NinB is a recombination protein known from bacteriophage lambda. The site considered here comprised an exposed strand, a neighbouring helical surface and the loops around them, and the binder was an 89-residue miniprotein.

Target sequence: MSKKPSENPPIYVVRNGDRLVGEMEMDRDLIRQFPDGQRIRVDLRTGRVPDRLRFYWAFLREVVKSTGCAPTEKALHQMVKLRTGFTDDIIMGGFIVKVPSSIAFENMDEPTFGEFLREALAFIASEFGITPEQIKELAA

Starting binder sequence: LSEDDEVEARLKPIKQRDRKTGKTYAAVVVQATIKSPGGPPEFHPQILAKKGNTDPDMPREDLGRTEDTLLSAIEIAREAARKAQEANR

Computed backbone of the complex, before any changes:
Amino acid sequence: MSKKPSENPPIYVVRNGDRLVGEMEMDRDLIRQFPDGQRIRVDLRTGRVPDRLRFYWAFLREVVKSTGCAPTEKALHQMVKLRTGFTDDIIMGGFIVKVPSSIAFENMDEPTFGEFLREALAFIASEFGITPEQIKELAA
Amino acid sequence: LSEDDEVEARLKPIKQRDRKTGKTYAAVVVQATIKSPGGPPEFHPQILAKKGNTDPDMPREDLGRTEDTLLSAIEIAREAARKAQEANR
């Protein structure tokens, strides 16, 4: 059966009058990837966004910027899912091929996301030697 | 995957942890990138393991040492990437 595309980083906006503006610089950078003047269809969702989810994407972006370990934070996210075992199996002859899970993190309950985040940070520290504290010190 | 697509794959032998059992097993990380003409690069990372290596009761095998295993991993990674592209069309 078909598999859905890899999850993209979310873009968060806030309303300013009759305009929607990227909430943080990362959101504005993602918006800038669209050509100026391009018609963009959006599906808006309102509600609370866990601070931990925003942190996770910002952390991945900084890891990519600091190390070049992956071409984008989206790519690093896929590697993190793969290495932390958030995967699906495909049987191919005498082999098992594990691919990153397609489950959207926005729909993950808080205990499950917390477990994922802890494992993701441990993987990145073990693989690349980078912790959130080190990123905060560099950005300060 | 069309004939005009280029597939680049980098292989790295690893020891991976099975999330369900906590046991480690030998595997290969395949970092596959597909470049289609006129499209953005698509990153398709995978872990390739021998069937049975993820069994907690089996001894781990060194998946990354034999040349035949590595050649098979490249072919399997290309086929998995092809199947993923076909599923999205």

All structures and effects on binding were computed, and are plausible estimates rather than measurements.

Initially, the binder's third strand paired with the target backbone at Ile96 and Lys98. Its first two strands faced target Met79 and Arg83, and its second helix covered target Met92, Phe95 and Val97. Each variant was made from, and compared with, the parent sequence, meaning the best binder so far.

For Arg19Ile/Ile76Thr/Lys83Glu, the predicted verdict was much worse binding. In the parent, binder loop residue Arg19 hydrogen-bonded to the backbone of target Thr84 and formed salt bridges with target Glu115 and Glu119. Isoleucine can do neither, which may explain the decline, although the variant could not be placed reliably and its contacts remained unknown.

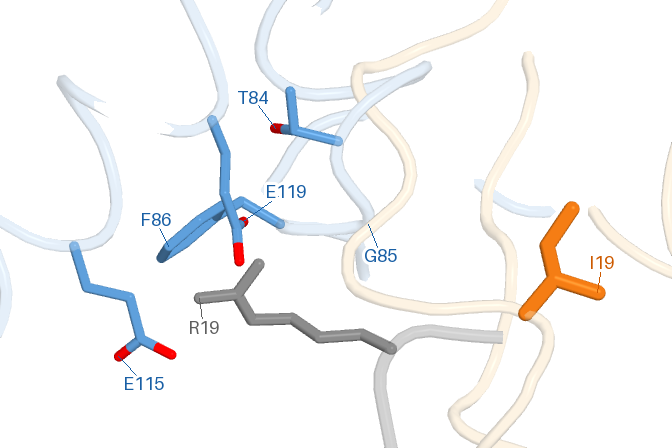
Arg19Ile overlaid on the parent pose near target Thr84, Glu115 and Glu119, with the old side chain gray, the new one orange and target residues blue. Each close-up shows one of several predicted models, with close polar atoms joined by dashes; the text follows the consensus of the predictions, so the two can differ.

In the Val29Phe/Ile76Thr/Gln85Glu variant, modelled recognition of the target was greatly improved. On the binder's second strand, Val29 had reached only target Met79, whereas phenylalanine also reached Leu82 and Arg83, plausibly filling space against that helix. Binder Thr76 exchanged target Met92 and Phe95 for Ile90 while retaining Val97, and binder Glu85 made no lasting contact. This variant became the parent sequence.

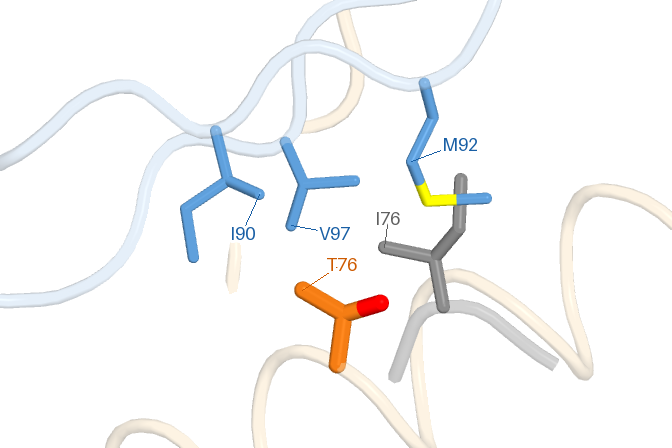
Ile76Thr near target Ile90, Met92 and Val97, with the old binder overlaid on the new pose.

The call for Lys12Arg/Gln16Met/Arg19Lys was that predicted binding stayed about level. Binder Arg12 still paired with target Glu127, and binder Lys19 kept the bonds to target Thr84 and Glu119, though not Glu115. Binder Met16 gave up hydrogen bonds but remained against target Arg83. Preserving charge and packing apparently sufficed.

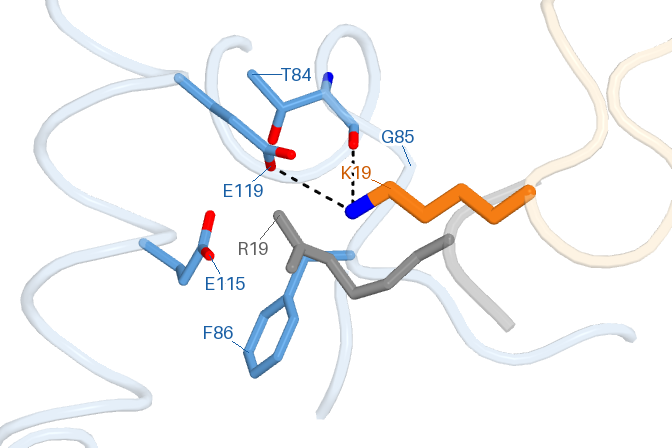
Arg19Lys beside target Thr84, Gly85, Glu115 and Glu119.

With Ile14Trp/Arg19Asn/Phe29Met, affinity was expected to fall sharply. The short, neutral Asn19 of the binder lost both salt bridges, and its Met29 retained only target Leu82. Binder Trp14 gained target Phe123, but the bridge from binder Lys12 to target Glu127 disappeared. Lost charge pairing and thinner packing probably both contributed.

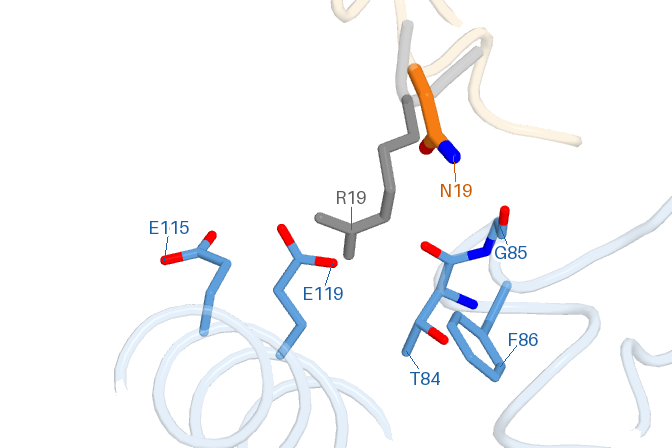
Arg19Asn beside target Thr84, Gly85, Glu115 and Glu119.

Owing to Gln46Phe/Ala49Trp/Asp62Val, the modelled interaction was reinforced. On the binder's third strand, Trp49 kept the backbone hydrogen bond to target Ile96 and added packing against that residue, while Phe46 offered target Val97 a less polar partner. Binder Val62 made no consistent contact. Better hydrophobic cover of the paired strands was the likely cause, and all three edits entered the parent sequence.

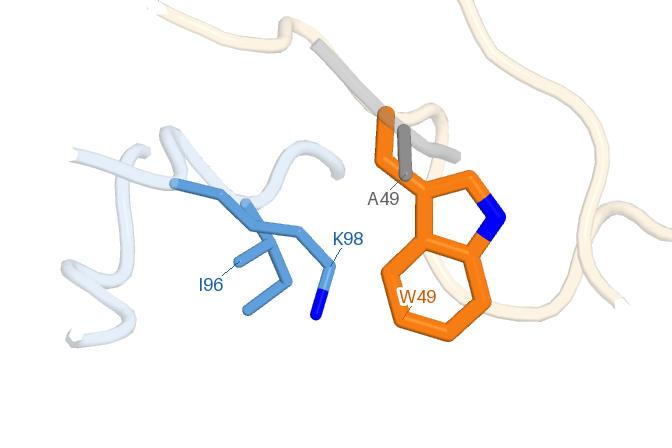
Ala49Trp alongside target Ile96 and Lys98.

Gln16Val/Gly39Glu/Phe43Tyr worsened predicted binding severely. Binder Val16 no longer engaged target Leu82 or Arg83, and binder Tyr43 kept target Pro71 but lost Ala75 and Met79, perhaps because its hydroxyl suited that nonpolar patch poorly. Binder Glu39 stayed out of the interface. Since methionine had been tolerated at position 16, reach may have mattered more there than hydrogen bonding.

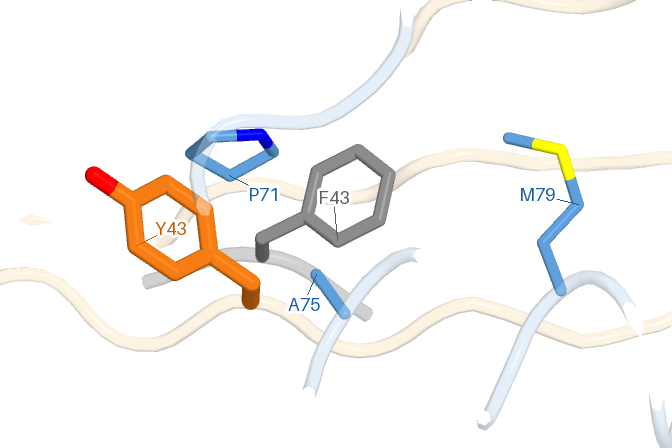
Phe43Tyr with target Pro71, Ala75 and Met79.

In the Phe29Tyr/Gln31Arg/Ala73Leu variant, computed recognition was poorer than in the parent. Binder Tyr29 lost target Arg83, and binder Phe43 and Pro45 both parted from target Met79. Binder Arg31 only grazed the target, while Leu73 maintained contact with target Met92. The added hydroxyl or charge may have unsettled the hydrophobic cluster on the target helix.

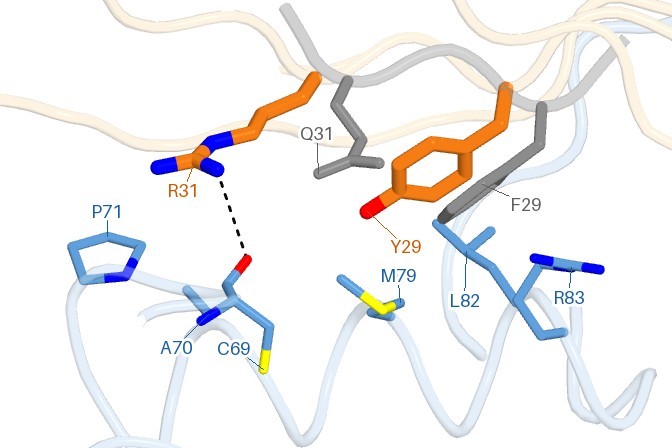
Phe29Tyr and Gln31Arg near target Cys69, Pro71, Met79, Leu82 and Arg83.

For Lys12Arg/Lys50Ile/Ala87Phe, the binding prediction was essentially flat. Binder Arg12 again bridged to target Glu127 while lying near the like charge of target Arg83. Binder Ile50 rested against target Phe95 as lysine had, suggesting that this contact needed no charge, and binder Phe87 found no stable partner.

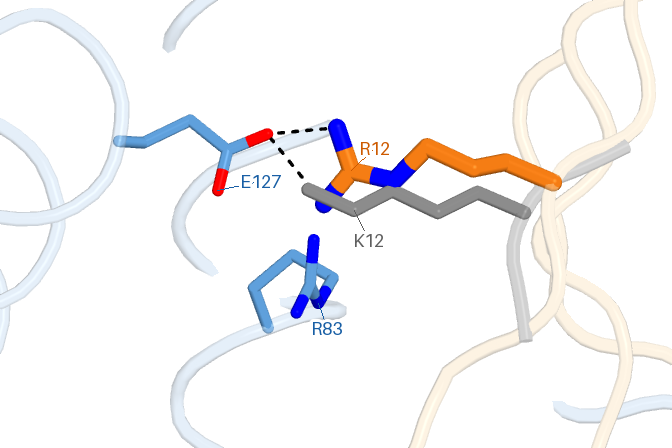
Lys12Arg with target Arg83 and Glu127.

With Lys20Phe/Pro45Asp/Leu48Ile, affinity was predicted to decrease. Binder Pro45 had nestled against target Gln78, Met79 and Leu82. Aspartate scarcely met that surface, and nearby binder Phe43 lost its contacts too, consistent with the cost of placing charge in a largely nonpolar patch. Binder Ile48 retained target Phe95, and position 20 remained peripheral.

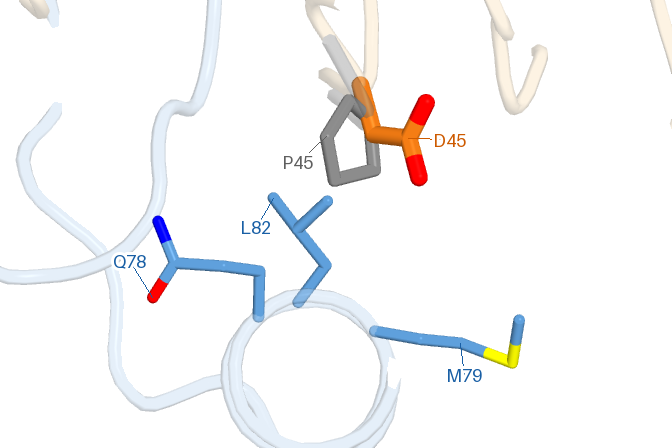
Pro45Asp near target Gln78, Met79 and Leu82.

Ile14Gln/Phe29Tyr/Thr76Trp undermined the modelled interaction. Binder Gln14 gained a hydrogen bond to target Arg83, but binder Tyr29 lost target Met79, and binder Trp76 traded target Val97 for Met92. Both variants carrying Tyr29 thus shed part of the phenylalanine's contacts, suggesting a preference for the unsubstituted ring, although neither isolated that edit.

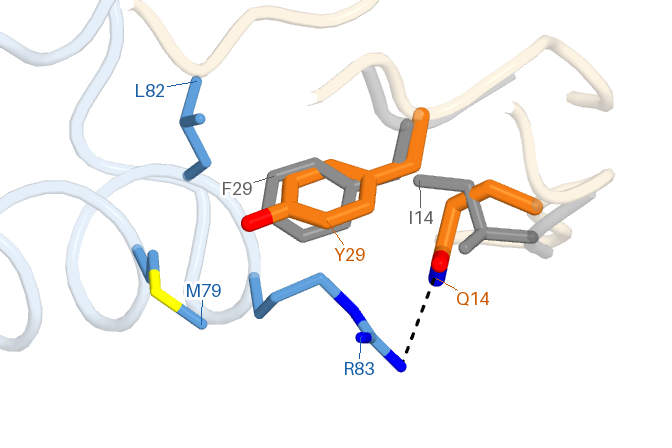
Phe29Tyr and Ile14Gln with target Met79, Leu82 and Arg83.

The computed verdict on Trp49Ala/Lys51Ala/Thr69Ile was weaker binding. Both binder alanines preserved their backbone hydrogen bonds, and Ile69 still met target Phe95. However, position 49 no longer covered target Ile96, and binder Lys50 lost target Phe95. Strand pairing therefore seemed to benefit from the side chains around it.

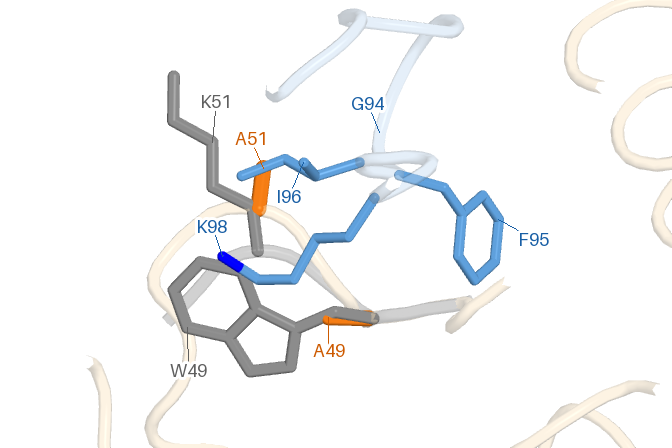
Lys51Ala and Trp49Ala along target Gly94, Phe95, Ile96 and Lys98.

In the Tyr25Phe/Ala84Thr/Ala87Leu variant, predicted recognition roughly equalled that of the parent. Binder Phe25 lay against target Lys98 just as tyrosine had, so the hydroxyl appeared dispensable. On the binder's second helix, Thr84 added a contact with target Ser102 without evident benefit, and Leu87 remained unengaged.

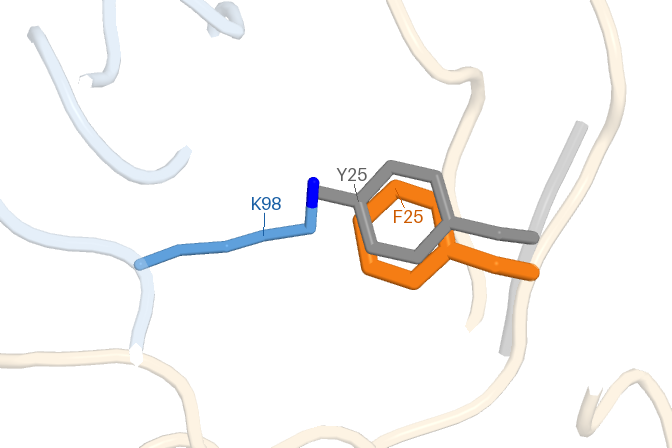
Tyr25Phe beside target Lys98.

The call for Ile14Tyr/Phe46Leu/Thr69Glu was a steep drop in predicted binding. Binder Glu69 lost target Phe95, whose aromatic face is a poor partner for a carboxylate. Binder Tyr14 stayed on target Arg83, but binder Gln16 lost its hold there, possibly crowded by the larger ring. Binder Leu46 preserved the contact with target Val97.

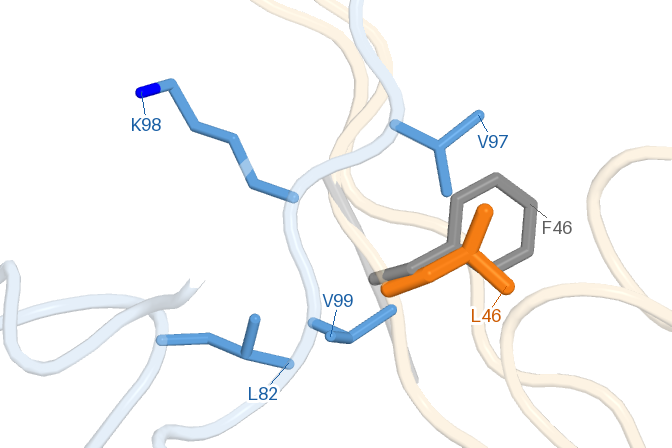
Phe46Leu near target Leu82, Val97, Lys98 and Val99.

Given Tyr25Trp/Ala87Val/Asn88Arg, affinity was expected to decline. Binder Trp25 left target Lys98, perhaps through excess bulk, and binder Arg88 lost target Lys4, which could reflect repulsion between like charges. Binder Val87 made no lasting contact. Binder Gln16 also released target Arg83, for reasons the contacts did not reveal.

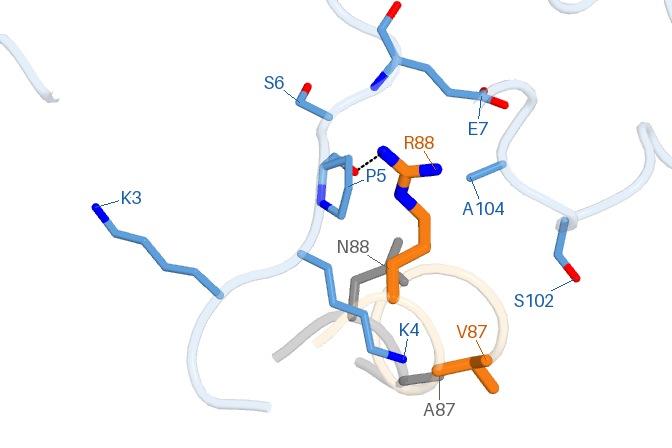
Asn88Arg and Ala87Val near target Lys3, Lys4, Pro5 and Ser102.

Owing to Leu48Val/Ala77Tyr/Asn88Glu, the modelled interaction was greatly weakened. Binder Tyr77 met target Val99, but binder Thr76 and Ala80 lost target Val97 and Val99, respectively, as though the ring had propped the helix away. Binder Glu88 only brushed the target's amino terminus, while Val48 kept its contact with target Phe95.

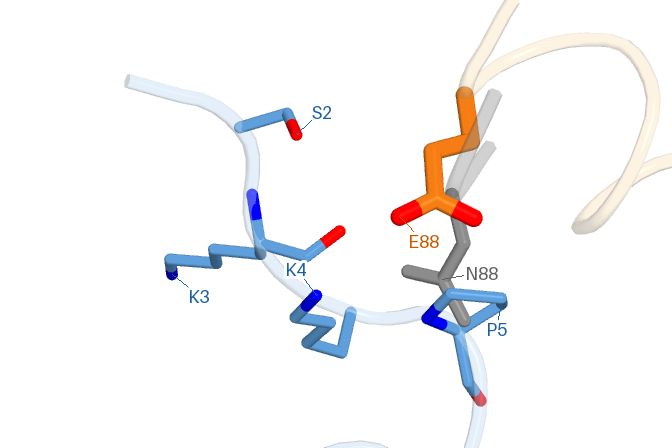
Asn88Glu beside target Ser2, Lys3, Lys4 and Pro5.

For Tyr25Phe/Phe46Leu/Ala87Glu, predicted binding held about steady. Binder Phe25 and Leu46 retained target Lys98 and Val97, respectively, and binder Glu87 had no regular partner. The tolerance of leucine here suggested that the earlier decline with Ile14Tyr/Phe46Leu/Thr69Glu arose mainly at position 14 or 69.

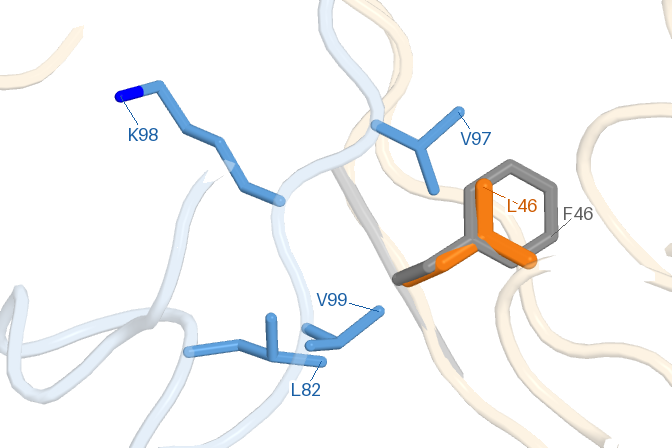
Phe46Leu with target Leu82, Val97, Lys98 and Val99.

The best design overall carried Val29Phe/Gln46Phe/Ala49Trp/Asp62Val/Ile76Thr/Gln85Glu. It was predicted to bind far better than the start, and its interface was modelled with confidence.

Final binder sequence: LSEDDEVEARLKPIKQRDRKTGKTYAAVFVQATIKSPGGPPEFHPFILWKKGNTDPDMPREVLGRTEDTLLSAIETAREAARKAEEANR

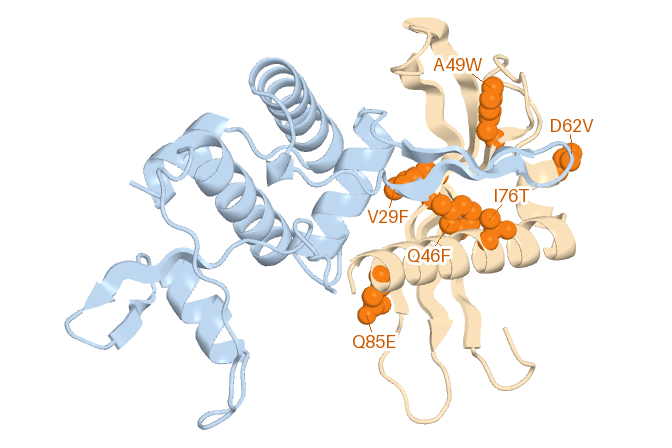
The whole final complex, with the target pale blue, the binder pale orange and side chains differing from the start as orange spheres.

The predictions favoured a binder whose residues 47, 49 and 51 paired with the target backbone, supported by tryptophan at 49 over target Ile96 and phenylalanine or leucine at 46. Against the target helix bearing Met79, Leu82 and Arg83, they favoured nonpolar Phe29, Phe43 and Pro45 in the binder, with Ile14 and a side chain at 16 long enough to reach that arginine. They also favoured positive residues at binder positions 12 and 19, facing the target's glutamates, and tyrosine or phenylalanine at 25.

Because edits came in groups, the features to avoid were inferred rather than isolated. In the binder, these were loss of charge at 19, hydroxylated rings at 29 or 43, acidic residues at 45 or 69, either charge at 88, tryptophan at 25, and large aromatic side chains at 14, 76 or 77.